# Mutating a minibinder against an NAD(P)-dependent oxidoreductase

The target is an NAD(P)-dependent oxidoreductase from Lactobacillaceae.

Target sequence: MFNKLGINPILGQDIINSISVNKKLFAKFNNKTILISGVTGLVGSHLAMTFALYSYLNNESVKIIGLVRDLNKAKEIFGGLFANINFVNFDINEDLKIDDKVDFIFHTIAVTDSREITEFPVESLDTMYFGTKKLLDLARDKKSKFLYLSSMEVYGVTNPAQTKISEKDIGYIDIGNVRNVYSEGKRVCEMLVRSYAEEYGLKGYNARLAQTFGSGTSSQDSRVFADFARSALHEKPLIIKSTGKSVGNYVDIGDALIAFLMILISGKPGEAYNIVNENLSMTIYDLAKLVSELISEGRSKVLIATDINKSKNFAPDTTMHLSSSKIRELGWSPTSSLKDMFSKMVQSWSNQAAGKDLG

Starting binder: GEEIFDVVFSAEEDFEDIIEELIEIFEYQRINDNVNYIINFRLNDDDFEELIELAEEEMEEAEEEGDEEKLEIAEDVLDLLEKIKN

Co-folded model of the target and the binder:
């Protein structure tokens, strides 16, 4: 089935399994129109493919509108499902005209390139703020439920004495450092969602996502866990260029998408929800050891190695552990371990056919 | 359980000795799962380029000798040096 659709079979099967376990939740979207911004990014493409497969298997029950800037990239990602999505060009400098009803909006546009944030902070902030406002205006016009993809980066530097960080435990962000435009941009967009909920009664929600990966994660992903996985696949050393003491917070991409759906169905308008699997948090050092054992059977050795001239520029260690108590009160229960997430990611890399890596 | 070794490499040392010590680090780690190294370089980009050339020479020698284990260790040394330089 997946080869005929031009879809990565590891990704496709992971999606089908998620749908089959969550049938009642997906049925709440039957005969609905959904709109997804950032549809070629990791989260947006996984979400669009999930609904496209669900609709394909359930008598075309969901209409999907995907906002894109690069239609050719969408063709590569979606393969045979490309025809099942209505793609619309999105430019923040132009009016967005959608004639269809829109029941749900998933705003998943993210600036994923740290170089782009560093070199073009004004454009990055413009994209976040005006893009979000434009989609909130659409949601108000269409009376849509609205999910904003926020980030754990909104927490900044939290109190190190707190071992669990709930949604009210917002910390310090140094606005004098322009690299923090991403975190501040996410915060101002969260406030936009809350303001539209308070002033206009909009059913909008903020999803504060931990580090997300799994099936369909790009083989070129620049994040530390992907670098470790690539090194381990080639039995090369896993080099930690920091103290290794910072704590990472993680969630499987499939589990995260289920959380998005639950928030839209059962969440409190204007509020924010951490989306994290608390059982998966660990130090970067422990993550490297896990990846070495899982992928190279311990043959890739883990080392901490730094150069004094380069280490001067490293950010301070973070000890933040996110709490998922609020999202779990909606009935959310994450299912994937880090072992599962790494296995699916790596297996999907070896099965890259016409259905290219997501994001 | 685990033993931790701090190692510092600077331009005051003979670069061939640095390569030999790096090789010994990887050799020891291959036979002992309970050892961790924290390696601190105090080198500039030119120093790293010289070390990279020396690691490549070790790889060539291992290839000529047909010593696969020596080759794999030399490759690990090269990979480390390239990752830190970048």
């Amino acid at each position: 089935m997946f080869n005929k659709l031009g879809i990565n079979p590891i990704l496709g099967q992971d999606i089908i399994n998620s749908i089959s376990v969550n049938k009642k939740l997906f049925a709440k979207f039957n005969n609905k129109t959904i709109l997804i911004s950032g549809v070629t990014g990791l989260v947006g493409s996984h979400l669009a493919m999930t609904f496209a497969l669900y609709s394909y298997l359930n008598n075309e029950s969901v209409k999907i509108i995907g906002l894109v800037r690069d239609l050719n990239k969408a063709k590569e990602i979606f393969g045979g499902l490309f025809a099942n999505i209505n793609f619309v060009n999105f430019d923040i400098n132009e009016d967005l005209k959608i004639d269809d009803k829109v029941d749900f909006i998933f705003h998943t546009i993210a600036v994923t390139d740290s170089r782009e944030i560093t070199e073009f902070p004004v454009e990055s902030l413009d994209t976040m703020y005006f893009g979000t406002k434009k989609l909130l205006d659409l949601a108000r016009d269409k009376k849509s439920k609205f999910l904003y993809l926020s980030s754990m980066e909104v927490y900044g530097v939290t109190n190190p004495a707190q071992t669990k960080i709930s949604e009210k435990d917002i910390g310090y962000i140094d606005i004098g450092n322009v690299r923090n435009v991403y975190s501040e941009g996410k915060r101002v967009c969260e406030m936009l969602v809350r303001s539209y909920a308070e002033e206009y009664g909009l059913k909008g929600y903020n999803a504060r996502l931990a580090q997300t990966f799994g099936s369909g994660t790009s083989s070129q992903d620049s994040r530390v866990f992907a670098d470790f996985a690539r090194s381990a696949l080639h039995e090369k050393p896993l080099i930690i260029k920091s103290t290794g003491k910072s704590v990472g917070n993680y969630v499987d991409i499939g589990d995260a998408l289920i959380a998005f759906l639950m928030i839209l169905i059962s969440g409190k308008p204007g509020e924010a929800y951490n989306i994290v699997n608390e059982n998966l948090s660990m130090t970067i050092y422990d993550l490297a050891k896990l990846v070495s054992e899982l992928i190279s059977e311990g043959r890739s050795k883990v080392l901490i190695a730094t150069d004094i001239n380069k280490s001067k520029n490293f950010a301070p260690d973070t000890t933040m552990h996110l709490s998922s108590s609020k999202i779990r009160e909606l009935g959310w229960s994450p299912t994937s371990s880090l072992k599962d997430m790494f296995s699916k990611m790596v297996q999907s890399w070896s099965n890259q056919a016409a259905g290219k890596d997501l994001g | 359980g685990e033993e931790i070794f701090d190692v510092v490499f600077s331009a005051e040392e003979d670069f061939e000795d640095i390569i030999e010590e790096l090789i010994e680090i990887f050799e020891y780690q291959r036979i002992n799962d309970n050892v961790n190294y924290i390696i601190n370089f105090r080198l500039n980009d030119d120093d790293f380029e010289e070390l990279i050339e020396l690691a490549e020479e070790e790889m060539e020698e291992a290839e000529e000798e047909g010593d696969e284990e020596k080759l794999e260790i030399a490759e690990d040394v090269l990979d480390l040096l390239e990752k830190i330089k970048n």

Every structure and binding effect described here is predicted by computer rather than measured.

## Phenylalanine 41 to leucine, isoleucine 84 to histidine

Would changing phenylalanine 41 to leucine and isoleucine 84 to histidine strengthen the binder's grip? No, predicted binding is far weaker, so the starting design remains the reference.

Originally, Phe41 in the binder's second strand pairs its backbone with target Thr306 and Ile308 and rests against Asp307. Ile84, in the third helix, lies against target Lys241 and Ala305. The candidate cannot be placed reliably on the target, and neither mutation can be blamed alone.

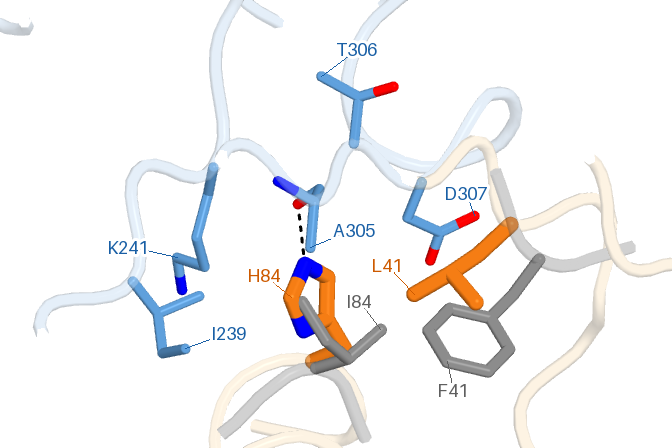
Positions 41 (to leucine) and 84 (to histidine), old side chains gray and new orange, with target residues including Lys241, Ala305 and Asp307 in blue. In every panel, a dashed line is a polar contact in that particular model; the discussion ignores those that don't recur across predictions.

## Lysine 85 to tyrosine

What does changing lysine 85 to tyrosine do to binding? Predicted binding is essentially unchanged, and the reference stays.

Both residues hydrogen bond from the third helix to target Lys310 through their backbone, which probably makes the side chain unimportant.

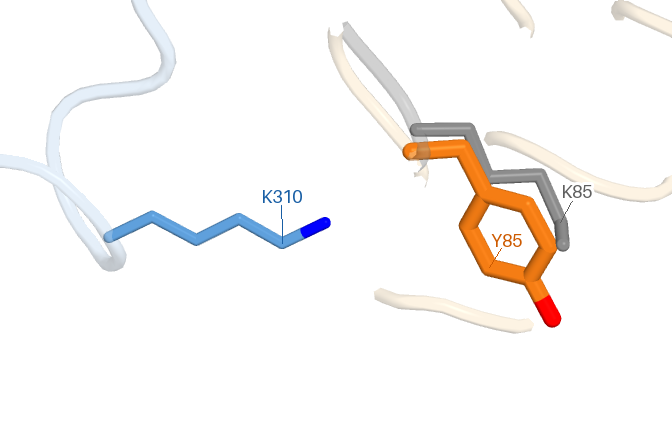
Lysine 85 to tyrosine beside target Lys310.

## Arginine 42 to tyrosine

Does the arginine 42 to tyrosine candidate outperform the reference? No, it is predicted to be on par and is set aside.

Either side chain leans from the second strand onto target Ile308, so the ring seems merely to replace arginine's hydrocarbon stem. Nearby contacts shift without net benefit.

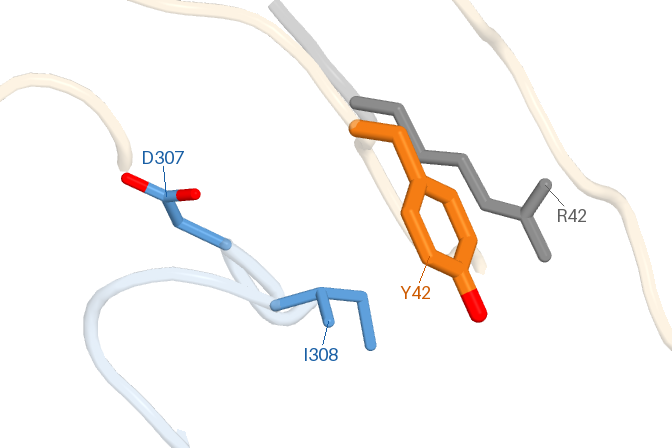
Arginine 42 to tyrosine with target Asp307 and Ile308.

## Glutamate 2 to leucine, tyrosine 37 to arginine

Imagine changing only glutamate 2 to leucine and tyrosine 37 to arginine: how would affinity compare? It is predicted to be lower than the reference's, so both are dropped.

The binder's opening loop loses Glu2's hydrogen bond to target Tyr285. In the second strand, Tyr37 pairs backbones with target Ile304, whereas Arg37 only grazes Leu303 and Ile304. Either loss could be responsible.

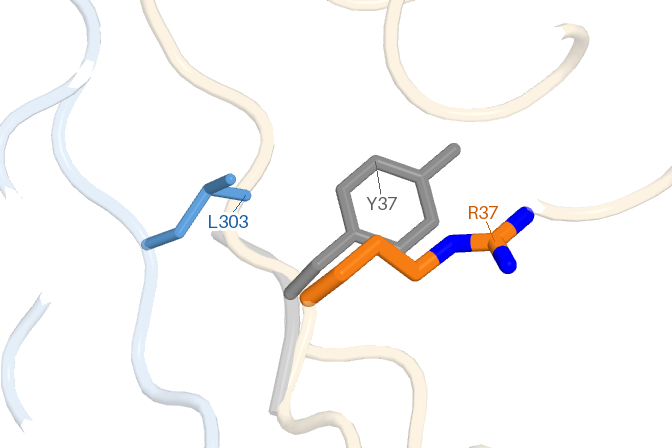
Tyrosine 37 to arginine near target Leu303.

## Isoleucine 84 to leucine

Would isoleucine 84 to leucine tighten the grip? No, modelled binding stays roughly where it was, and Ile84 remains.

Leucine still meets target Lys241 and Ala305 and adds Thr306, while backbone hydrogen bonds to target Lys310 and, from binder Leu43, to Asp307 disappear. A similar hydrophobic side chain apparently serves about as well.

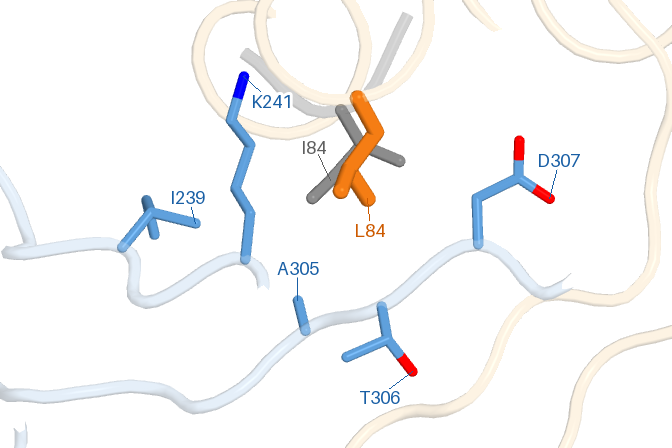
Isoleucine 84 to leucine among target Lys241, Ala305 and Thr306.

## Phenylalanine 41 to methionine, aspartate 79 to glutamate

What happens when phenylalanine 41 to methionine accompanies aspartate 79 to glutamate? The pair impairs predicted binding and is discarded.

Met41 keeps the strand pairing but loses the ring's contact with target Asp307. In the binder's third helix, position 79 goes from brushing target Pro237 to brushing Ile239. The missing ring is a plausible cause, though the mutations are not separated.

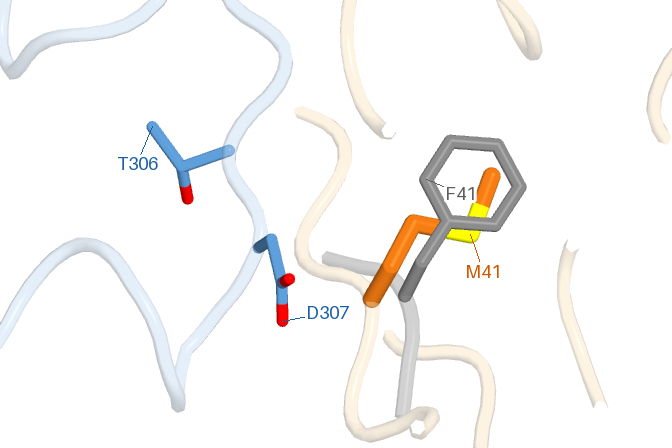
Phenylalanine 41 to methionine beside target Thr306 and Asp307.

## Phenylalanine 48 to tyrosine

Is it fair to say that phenylalanine 48 to tyrosine beats the reference? Yes, this candidate is predicted to bind better and becomes the reference.

Phe48, in the binder's second helix, already rests on target Asp307. Tyrosine keeps that contact, adds a hydrogen bond to Asp307 and reaches target Lys310. Its hydroxyl likely gives this charged patch a polar partner without sacrificing the ring.

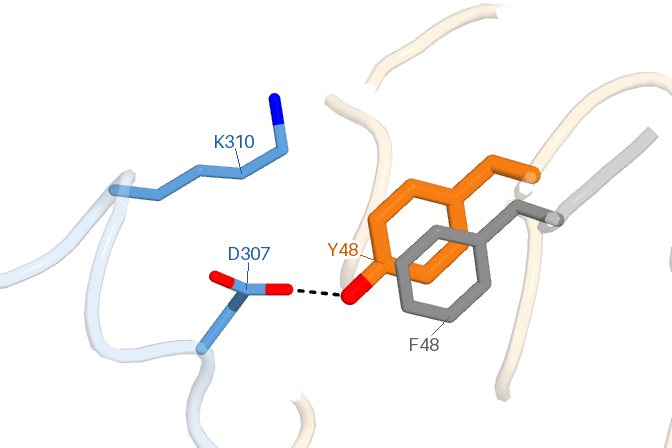
Phenylalanine 48 to tyrosine with target Asp307 and Lys310.

## Aspartate 79 to tyrosine

If a candidate differs from this reference only by aspartate 79 to tyrosine, how does its affinity compare? Predicted affinity is higher, and the mutation is carried forward.

Asp79 scarcely reaches target Pro237. Tyr79 lies against target Ser231, Lys236 and Pro237, and takes over from binder Lys83 in hydrogen bonding to Ser231. The large ring probably covers surface that neither aspartate nor glutamate engages.

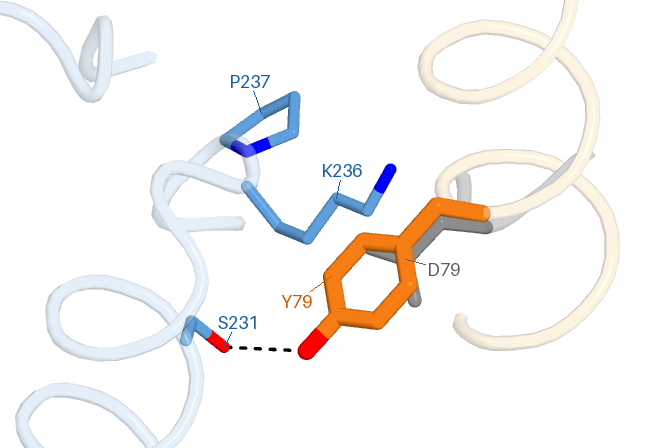
Aspartate 79 to tyrosine with target Ser231, Lys236 and Pro237.

## Leucine 43 to tyrosine, glutamate 75 to isoleucine

Would leucine 43 to tyrosine with glutamate 75 to isoleucine strengthen the hold? No, the predicted hold weakens, and neither is kept.

Binder loop position 43 retains its backbone hydrogen bond to target Asp307. In the third helix, Glu75's salt bridge with target Lys236 gives way to simple packing. Losing that charge pair may be the cost, although Tyr43 could contribute.

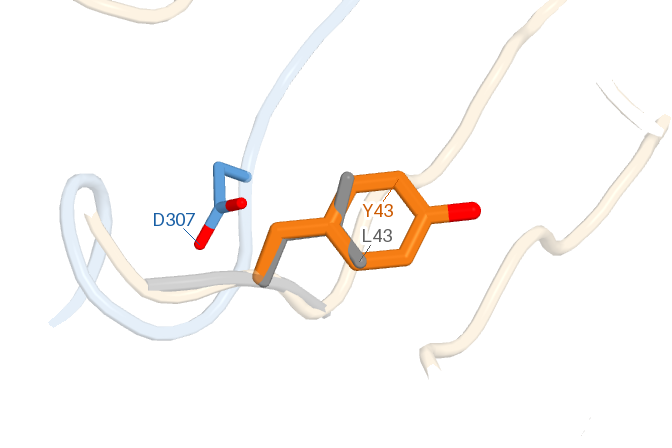
Leucine 43 to tyrosine near target Asp307.

## Glutamine 29 to aspartate

How does glutamine 29 to aspartate affect binding? It impairs computed binding, so Gln29 stays.

From the binder's first helix, glutamine touches target Lys301 and hydrogen bonds to the backbone of Val302. Aspartate keeps only the Lys301 contact, plausibly because it is shorter and lacks an amide donor. Binder Glu2 also lets go of target Tyr285 and Lys289, and binder Asn36 stops packing against Tyr285.

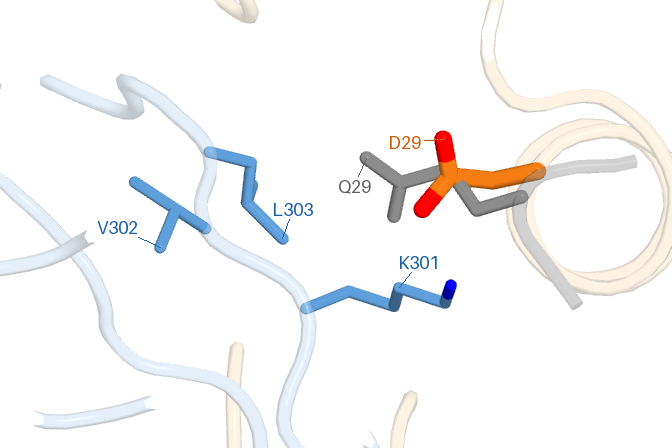
Glutamine 29 to aspartate beside target Lys301, Val302 and Leu303.

## Asparagine 40 to histidine

Does the asparagine 40 to histidine candidate outdo the reference? No, predicted performance is level, and the reference stands.

Asn40, in the binder's second strand, hydrogen bonds to target Thr306, which histidine hardly contacts. That bond appears dispensable.

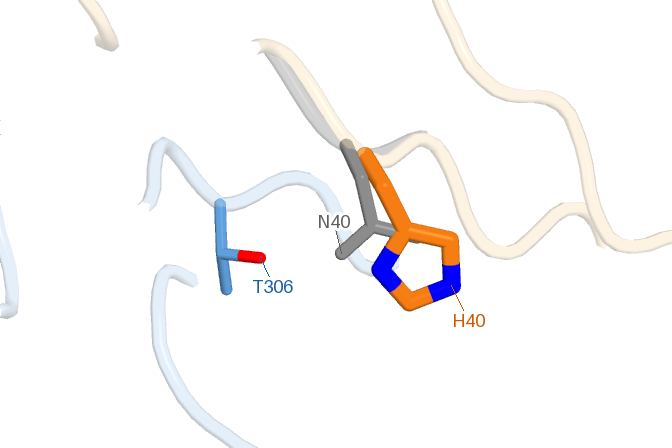
Asparagine 40 to histidine near target Thr306.

## Phenylalanine 41 to lysine

Suppose the only mutation is phenylalanine 41 to lysine: where would affinity land? It is predicted to fall far below the reference's, so Phe41 remains.

Lysine preserves the strand pairing and even forms a salt bridge with target Asp307. However, binder Leu43 loses its backbone bond to Asp307, and binder Ile84 leaves target Lys241. The ring may brace its surroundings in a way that a flexible, charged chain cannot.

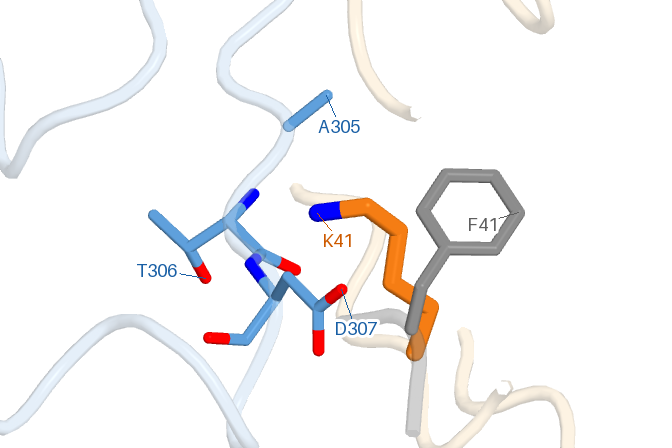
Phenylalanine 41 to lysine with target Ala305, Thr306 and Asp307.

## Asparagine 36 to leucine, asparagine 40 to histidine

Would asparagine 36 to leucine plus asparagine 40 to histidine improve the grip? Yes, predicted binding strengthens, and both enter the reference.

In the binder's second strand, Asn36 touches and hydrogen bonds to target Tyr285. Leucine gives up the bond but nestles against target Tyr285, Leu303 and Ile304, a hydrophobic patch suited to it. His40 again only skims target Thr306 and is neutral alone, so Leu36 probably supplies the gain.

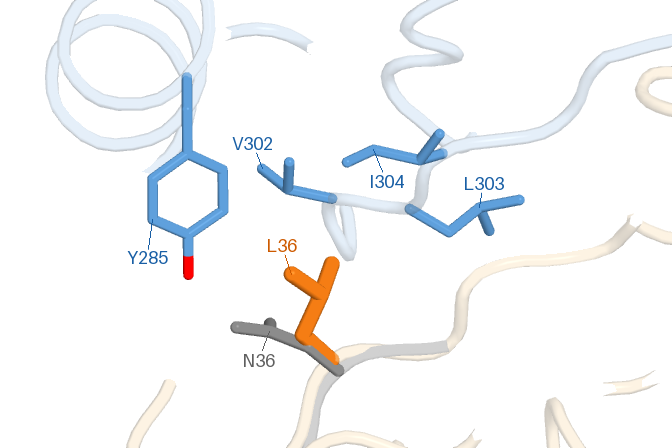
Asparagine 36 to leucine among target Tyr285, Leu303 and Ile304.

## Glycine 1 to isoleucine, phenylalanine 41 to lysine

What do glycine 1 to isoleucine and phenylalanine 41 to lysine do together? They severely impair predicted binding and are rejected.

The binder's first residue has no lasting target contact in either form. Lys41 now loses the pairing with target Thr306 and Ile308, and contacts along the binder strand rearrange. Since lysine alone is also very damaging, it is the likely cause.

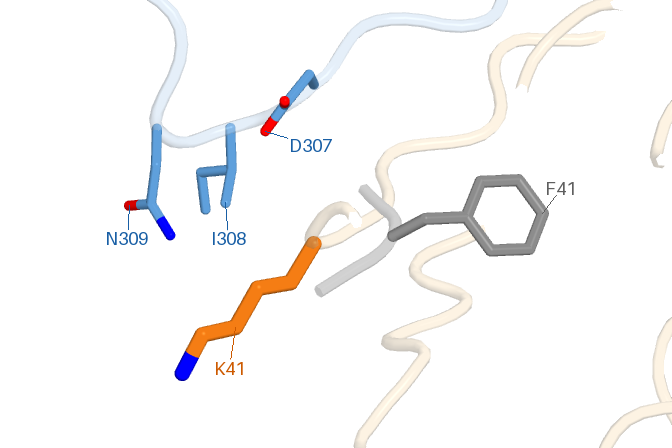
Phenylalanine 41 to lysine near target Asp307, Ile308 and Asn309, with the old binder laid onto the new pose.

## Phenylalanine 41 to aspartate, lysine 85 to glutamine

Does a candidate with phenylalanine 41 to aspartate and lysine 85 to glutamine surpass the reference? No, it is predicted to underperform by a wide margin and is dropped.

Asp41 loses the strand pairing and touches only target Ile308, while Gln85 loses the backbone bond to target Lys310. Binder Leu43 and Tyr48 also stop hydrogen bonding to target Asp307. Repulsion between the aspartates may compound the loss of the ring, but neither mutation is isolated.

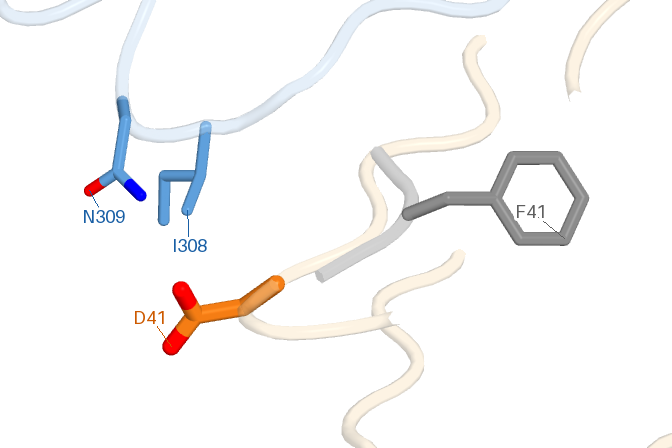
Phenylalanine 41 to aspartate near target Ile308 and Asn309, with the old binder overlaid on the new pose.

## Aspartate 33 to asparagine

Picture the reference with just aspartate 33 to asparagine: how would affinity compare? Predicted affinity is comparable, so Asp33 stays.

This binder loop residue goes from grazing target Lys289 and Lys301 to hydrogen bonding with Lys301, and binder Glu2 gains a salt bridge to Lys289. The contacts do not explain why no benefit follows.

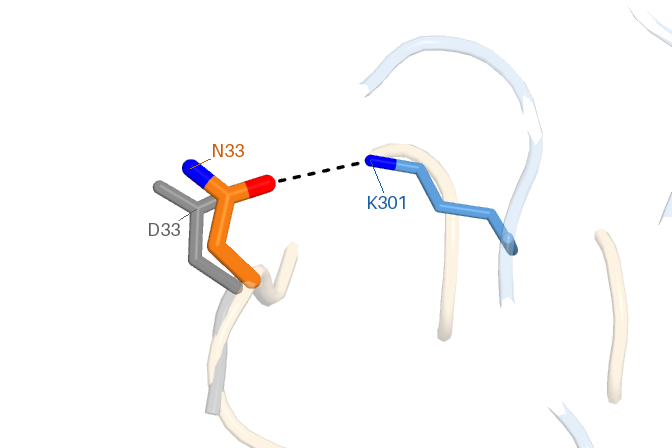
Aspartate 33 to asparagine beside target Lys301.

## What this target wants from a binder

The best design combines phenylalanine 48 to tyrosine, aspartate 79 to tyrosine, asparagine 36 to leucine and asparagine 40 to histidine. It is predicted to bind far better than the start, with a confidently modelled interface.

Final binder: GEEIFDVVFSAEEDFEDIIEELIEIFEYQRINDNVLYIIHFRLNDDDYEELIELAEEEMEEAEEEGDEEKLEIAEDVLYLLEKIKN

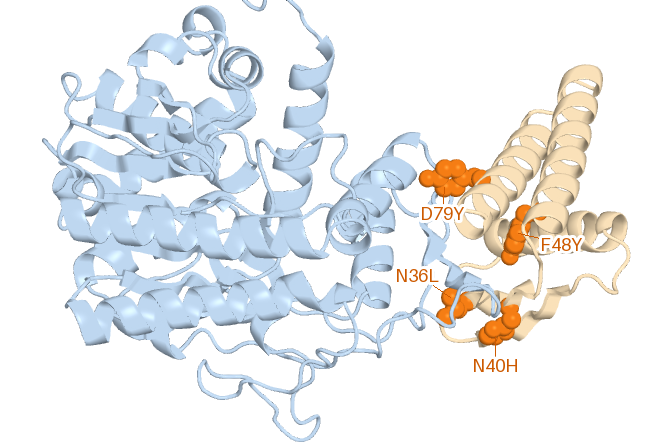
The final complex, with the target pale blue, the binder pale orange and mutated side chains as orange spheres.

The predictions favor a binder strand whose Tyr37, Ile39 and Phe41 pair backbones with target Ile304, Thr306 and Ile308. Phenylalanine is the preferred residue at 41, where every candidate that replaces it fares worse. Around this strand, they favor a hydrophobic side chain at 36 for target Tyr285, Leu303 and Ile304, and tyrosines that both pack and hydrogen bond at 48 and 79, facing target Asp307 and Ser231 respectively.

They also favor keeping binder Gln29 for the target's Val302 backbone and, less certainly, Glu75 for target Lys236. Binder position 84 accepts isoleucine or leucine, and positions 40, 42 and 85 tolerate the single mutations tried. The changes to avoid are a charge at 41, aspartate at 29 and anything that loosens the strand pairing.